Engineer: The target is the bacterial ferric uptake regulation protein.

Target sequence: MRAKTKLRKKPDKLWSLDEISQFLSQQGIRPSFHRLKVFEYLINERTHPTADEIYEVLKKEIPAISRATVYNNLRLFLEKQIVQLLNVEKNEARYDATLSWHGHFKCLGCGQVYDVGIESLKLSWLDNYQVLEKHLDLKGLCPSCRERNKFKEQEGLNG

Starting minibinder: NSVDEEFFKEVVRHFRRIKGTPDDDFLASVEKYLQIAIDKAKDAEEALMAVEEIAIYAIHYARDNPSLRKRINAAADRAYEKVEEAAEAAQ

Structure prediction before any mutation:
């Protein structure tokens, strides 16, 4: 069985600006054009960008946008919990649109990061614990890299 | 030097260390860093960027506490407005 397509990042549906506008309004966020574009990039591209990466992409379309504006929009989304930060303690803060809790898989062979759906999670021995944050970060080899590694293991058998 | 990568690394380490302390203590720390960044910034743009970045990290470590997140956001808004008003008055 090949599992690589199950782990690749694939949004089920691209969100239109109208859908994003309705969603932000439901969260109590007045939808402005730059807010719509920042969120659109996050929800549709799913590349886990840094704030600077978001800025560089949006500046091409919106030349007057400032870095401060991008950061301000991201702060608002974080406060509303429709965006989360990844890799903060590694000094590489990356942003992810959070519509439902999910995990991430980093392939150590090619460096790609995939979204992982979490269908169920059974945890033991937490009965009187207050869980303050939940992360599922997996590292390993994607299907393509695993096939290459398996092929290399066969070639690397004692010559 | 000014508000640089090493400054923000310390901000992240500090908020991680104090995660889970009483809300007033956490918020006081946030407000202290906001003021430090404003004081160290070379101009208004750097100050605004630092205000946003500090608030972003603080909100991250307060993500399971809606009341604290709102208070952090309000503190950042006040700091942002104060920097903008000072910059406009200097024009």
């Amino acid at each position: 069985m090949r599992a690589k397509t199950k782990l690749r990042k694939k949004p089920d549906k691209l969100w239109s600006l109208d859908e994003i506008s309705q969603f932000l309004s439901q969260q109590g966020i007045r939808p402005s054009f730059h807010r719509l574009k920042v969120f659109e990039y996050l929800i549709n591209e799913r590349t886990h960008p840094t704030a600077d990466e978001i800025y560089e992409v949006l500046k091409k379309e919106i030349p007057a946008i400032s870095r401060a504006t991008v950061y301000n929009n991201l702060r608002l989304f974080l406060e509303k919990q429709i965006v989360q930060l990844l890799n903060v303690e590694k000094n590489e803060a990356r942003y992810d649109a959070t519509l439902s809790w999910h995990g991430h898989f980093k392939c150590l062979g090619c460096g790609q990061v995939y979204d992982v759906g979490i269908e169920s999670l059974k945890l033991s021995w937490l009965d009187n614990y207050q869980v303050l944050e939940k992360h599922l970060d997996l590292k390993g080899l994607c299907p393509s890299c695993r096939e290459r590694n398996k092929f290399k293991e066969q070639e690397g058998l004692n010559g | 030097n000014s508000v640089d990568e090493e400054f923000f690394k310390e901000v992240v380490r500090h908020f991680r260390r104090i995660k889970g302390t009483p809300d007033d203590d956490f918020l006081a720390s946030v407000e202290k860093y906001l003021q430090i960044a404003i004081d160290k910034a070379k101009d208004a743009e750097e100050a605004l960027m630092a205000v946003e970045e500090i608030a972003i990290y603080a909100i991250h470590y307060a993500r399971d506490n809606p009341s604290l997140r709102k208070r952090i956001n309000a503190a950042a808004d006040r700091a942002y407005e104060k920097v903008e008003e000072a910059a406009e008055a200097a024009q």

Analyst: The structures and effects discussed here come from computational prediction, with no binding measured.

Engineer: What does p.Lys19Arg/p.Ala76Gln do to the binder?

Analyst: The pair is predicted to be strongly deleterious. In the starting design, Lys19 forms a salt bridge from a loop to target Glu133, and Ala76, in helix 4, rests against target Arg75. The variant cannot be placed on the target with confidence, and this comparison cannot separate the two edits.

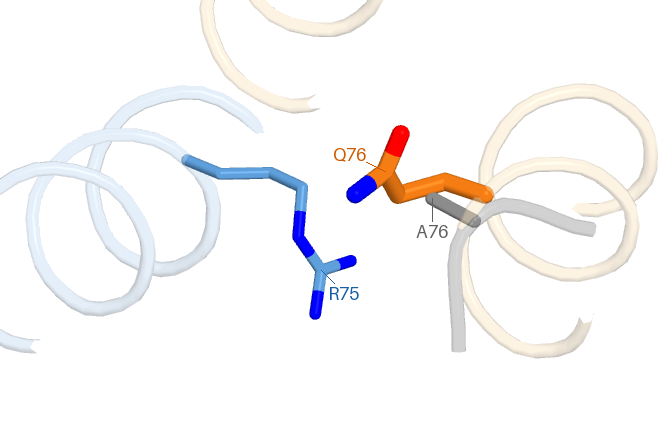
The p.Ala76Gln edit beside target Arg75, with the old side chain in gray, the new one in orange and target residues in blue. Here and below, any dashes link polar atoms that lie close in one sampled model; the discussion ignores those that don't recur across predictions.

Engineer: What about p.Ile59Lys, in helix 3?

Analyst: That variant is predicted to bind far worse. Binder Ile59 lies against target Arg75, Leu78 and Glu79, and with lysine no reliable binding arrangement emerges. Burying a positive charge near Arg75 may cost more than pairing with Glu79 could repay.

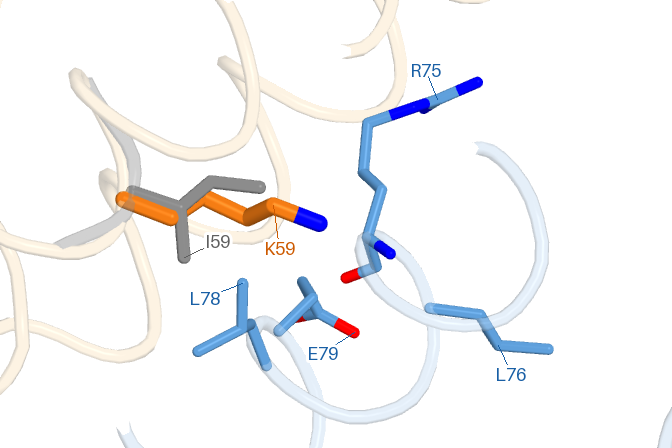
The p.Ile59Lys variant laid onto the earlier design's pose, with target Arg75, Leu76, Leu78 and Glu79.

Engineer: And p.Ala76Gln by itself?

Analyst: Alone, it is predicted to be strongly deleterious, again leaving the binder's placement uncertain. Alanine's methyl group sits against target Arg75, probably with too little room for glutamine. This edit is enough to account for the earlier pair's result, so the effect of p.Lys19Arg remains unknown.

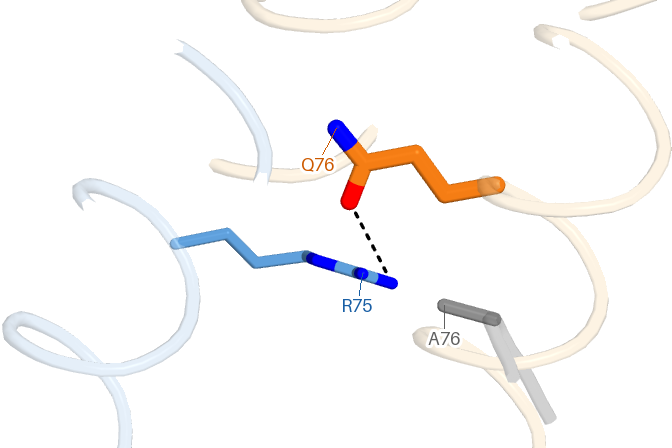
The p.Ala76Gln edit with target Arg75.

Engineer: How does p.Arg69Tyr, also in helix 4, fare?

Analyst: Binding is predicted to be worse. Binder Arg69 touches target Glu79 and Gln81, hydrogen bonding to the backbone of the first and to the second. Tyrosine keeps only the contact with Glu79, which binder Ile59 meanwhile loses. A rigid ring with one hydroxyl seems a poor substitute for arginine's several hydrogen bond donors.

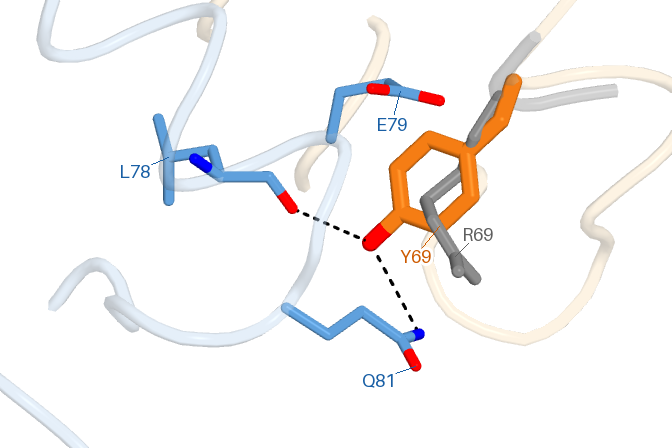
The p.Arg69Tyr edit with target Leu78, Glu79 and Gln81.

Engineer: Back in helix 3, what happens with p.Ile59Val?

Analyst: It is predicted to bind much worse. Valine is just one carbon shorter, yet holds no stable contact with target Arg75, Leu78 or Glu79. The interface shifts too: among other changes, binder Arg69 loses its bond to the Glu79 backbone and binder Tyr57 leaves target Val88, while binder Glu45 meets target Ser66. Hydrophobic character evidently needs enough reach here.

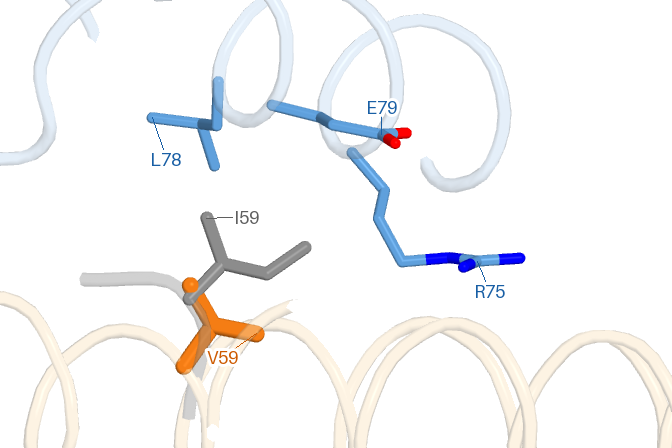
The p.Ile59Val edit with target Arg75, Leu78 and Glu79.

Engineer: What comes of p.Glu52Leu/p.Ile56Gly, on the same helix?

Analyst: Together they are predicted to be deleterious. Binder Glu52 has a salt bridge to target Arg75 and a hydrogen bond to Asn72. Leucine makes neither, though it touches target Tyr71, Leu74 and Arg75. Binder Ile56 nestles among target Tyr71, Arg75, Leu78 and Leu85, whereas glycine only grazes the two leucines. A new salt bridge from binder Glu45 to target Arg67 apparently does not compensate. Lost polar bonds, lost bulk and glycine's weak preference for helices could all contribute.

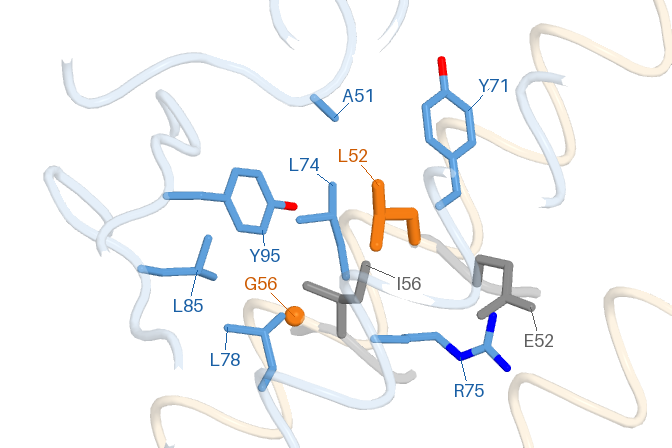
The p.Glu52Leu/p.Ile56Gly edits with target Tyr71, Leu74, Arg75, Leu78, Leu85 and Tyr95.

Engineer: And p.Ile56Met?

Analyst: The prediction is for worse binding. Methionine retains target Tyr71, Arg75 and Leu78 and reaches Leu74 and Tyr95, but gives up Leu85. Compact, branched isoleucine may fit this patch better than a flexible chain, so touching more residues need not help.

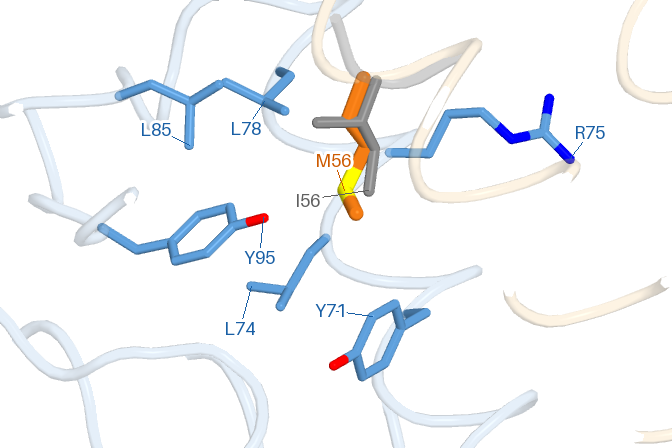
The p.Ile56Met edit with target Tyr71, Leu74, Arg75, Leu78, Leu85 and Tyr95.

Engineer: What is the effect of p.Val12Glu, in helix 1?

Analyst: It is predicted to be deleterious. Glutamate touches target Val88 just as valine does, but the hydrogen bond from binder Tyr61 to target Glu89 disappears. A negative charge plausibly sits badly beside both a nonpolar valine and another glutamate.

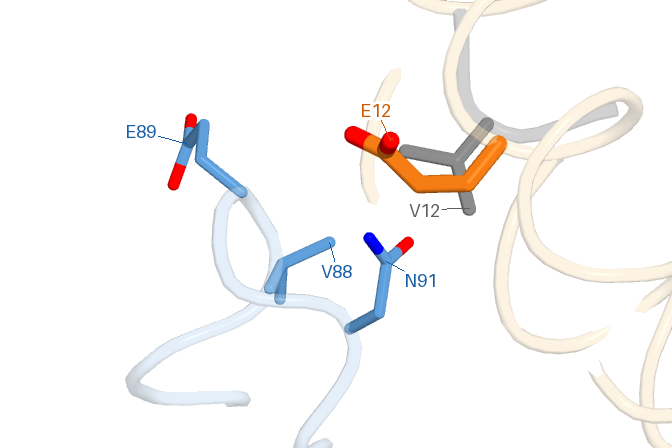
The p.Val12Glu edit with target Val88, Glu89 and Asn91.

Engineer: What about p.Arg63Gln, in the loop after helix 3?

Analyst: This edit is predicted to be neutral, and the starting sequence remains the working design. Glutamine drops the arginine's salt bridge to target Glu133 and hydrogen bond to His135, but preserves the backbone hydrogen bond to target Gln81. Those side-chain bonds seem to add little.

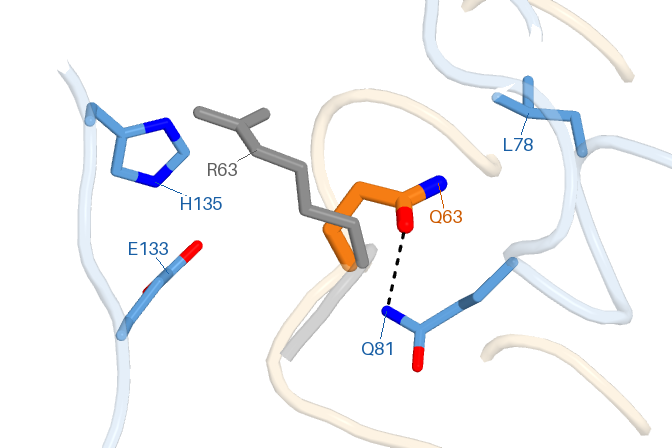
The p.Arg63Gln edit with target Leu78, Gln81, Glu133 and His135.

Engineer: How does p.Arg69Lys compare?

Analyst: Predicted binding is far worse. In place of arginine's hydrogen bonds to target Glu79 and Gln81, there is no dependable model of the complex. Lysine keeps the charge, so this result and the tyrosine one suggest that the site needs the reach and bonding geometry of arginine's guanidinium group.

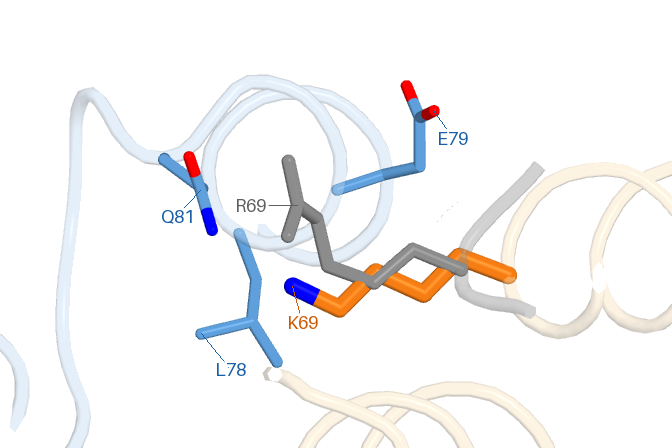
The p.Arg69Lys edit with target Leu78, Glu79 and Gln81.

Engineer: And p.Ile59Asn?

Analyst: Asparagine is predicted to be deleterious. It stays against target Glu79 but loses Arg75 and Leu78. All three replacements suggest that isoleucine's combination of length and nonpolar surface matters, though the contacts do not fully explain why asparagine costs less than valine.

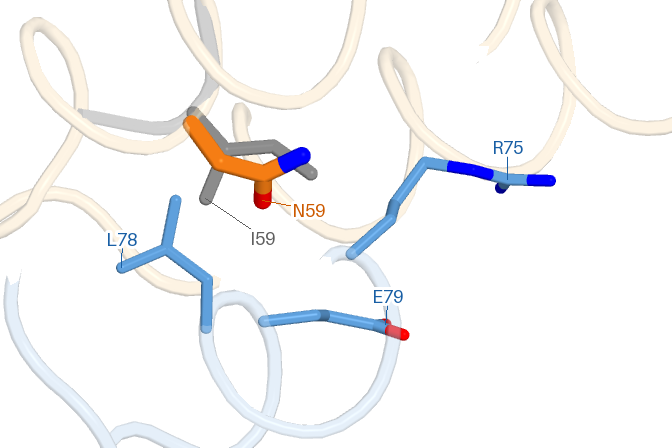
The p.Ile59Asn edit with target Arg75, Leu78 and Glu79.

Engineer: What does p.Arg63Asn give?

Analyst: Predicted binding is about the same, and the edit is not carried forward. Like glutamine, asparagine loses target Glu133 and His135 while the backbone bond to Gln81 persists. That bond needs no particular side chain, which may explain the tolerance.

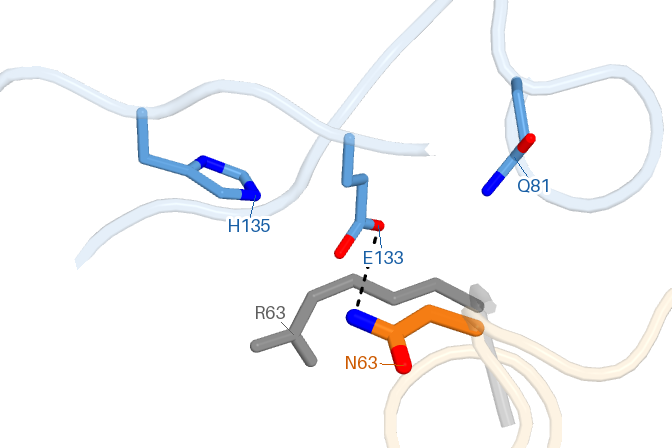
The p.Arg63Asn edit with target Gln81, Glu133 and His135.

Engineer: What happens with p.Ala44Pro, in helix 3?

Analyst: It is predicted to be beneficial and enters the working design. Neither alanine nor proline makes lasting contact with the target, so contacts do not explain the gain. Proline can suit the first turn of a helix, and might steady the binder that way.

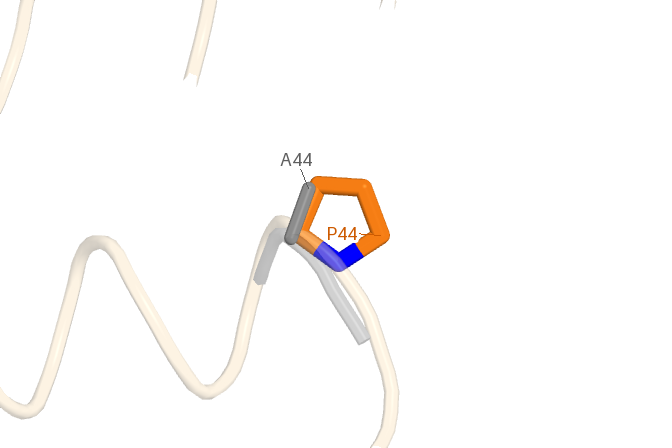
The p.Ala44Pro edit, with no target residue near enough to be drawn.

Engineer: On that background, what about p.Glu53Arg/p.Asn73Ser?

Analyst: This variant is predicted to bind better, and both edits join the working design. In helix 3, Arg53 leans on target Tyr71 as the glutamate does. In helix 4, Ser73 gives up asparagine's side-chain hydrogen bond to target Arg75, keeps the backbone one, and gains a bond to target Glu79. The small hydroxyl may suit that spot, and arginine may pair well with an aromatic ring, but neither edit can be credited alone.

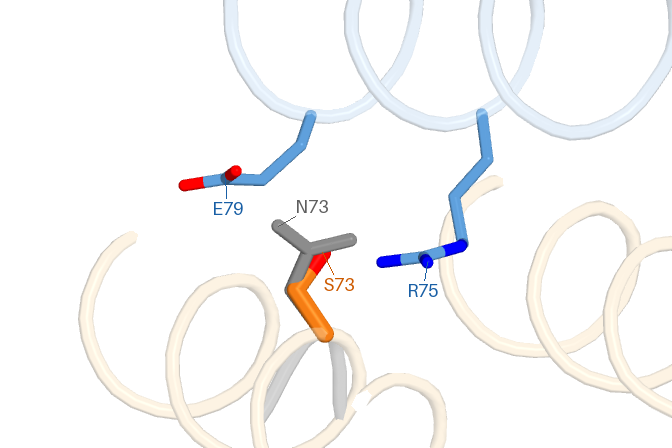
The p.Asn73Ser edit with target Arg75 and Glu79.

Engineer: And p.Arg53Gln/p.Ser73Glu from there?

Analyst: The combination is predicted to be strongly deleterious, so Arg53 and Ser73 stay. Binder Gln53 still touches target Tyr71. Binder Glu73 loses serine's hydrogen bonds and brings a negative charge close to target Glu79. Binder Arg69 also loses its hold on Glu79, and binder Arg63 its backbone bond to target Gln81. Charge repulsion is a likely cause, although the edit at 53 may contribute.

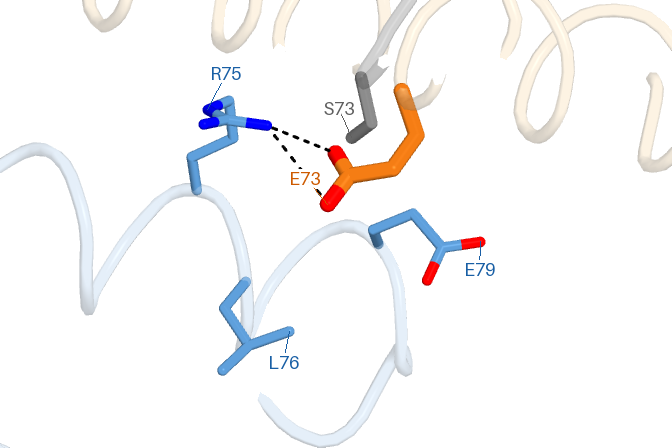
The p.Ser73Glu edit with target Arg75, Leu76 and Glu79.

Engineer: Which design is best overall?

Analyst: The one carrying p.Ala44Pro/p.Glu53Arg/p.Asn73Ser. It is predicted to bind far better than the starting design, with a confidently modelled interface.

Final sequence: NSVDEEFFKEVVRHFRRIKGTPDDDFLASVEKYLQIAIDKAKDPEEALMAVERIAIYAIHYARDNPSLRKRISAAADRAYEKVEEAAEAAQ

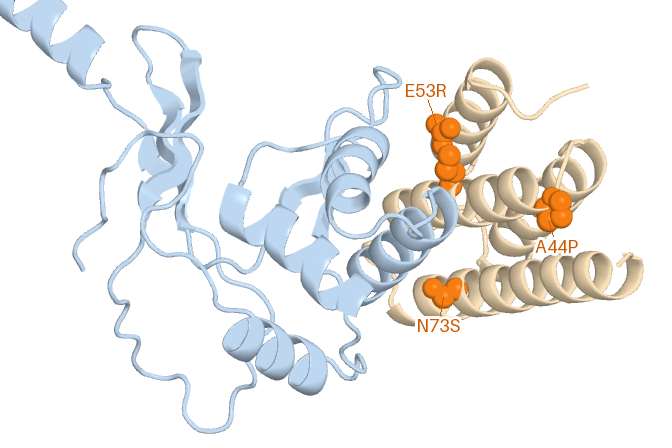
The whole final complex, with the target in pale blue, the binder in pale orange and side chains that differ from the start as orange spheres.

Engineer: What does this target want from a binder?

Analyst: The predictions favor a close fit along the target helix bearing Tyr71, Arg75, Leu78 and Glu79, extending to Leu85 and Val88. On the binder, that means branched nonpolar side chains, with isoleucine at 56 and 59 and valine at 12, plus a small alanine at 76 against target Arg75. Around these, they favor arginine at 69 for target Glu79 and Gln81. Binder Glu52 and Asp77 both form salt bridges to target Arg75, though neither is tested alone.

Proline at binder position 44 is favored, as are Arg53 and Ser73 as a pair, while position 63 tolerates neutral polar residues. The predictions argue against shortening or adding polarity at 59, enlarging 76, and placing acidic side chains near target Glu79 or Glu89. Even conservative swaps at 56, 59 and 69 are predicted to weaken binding.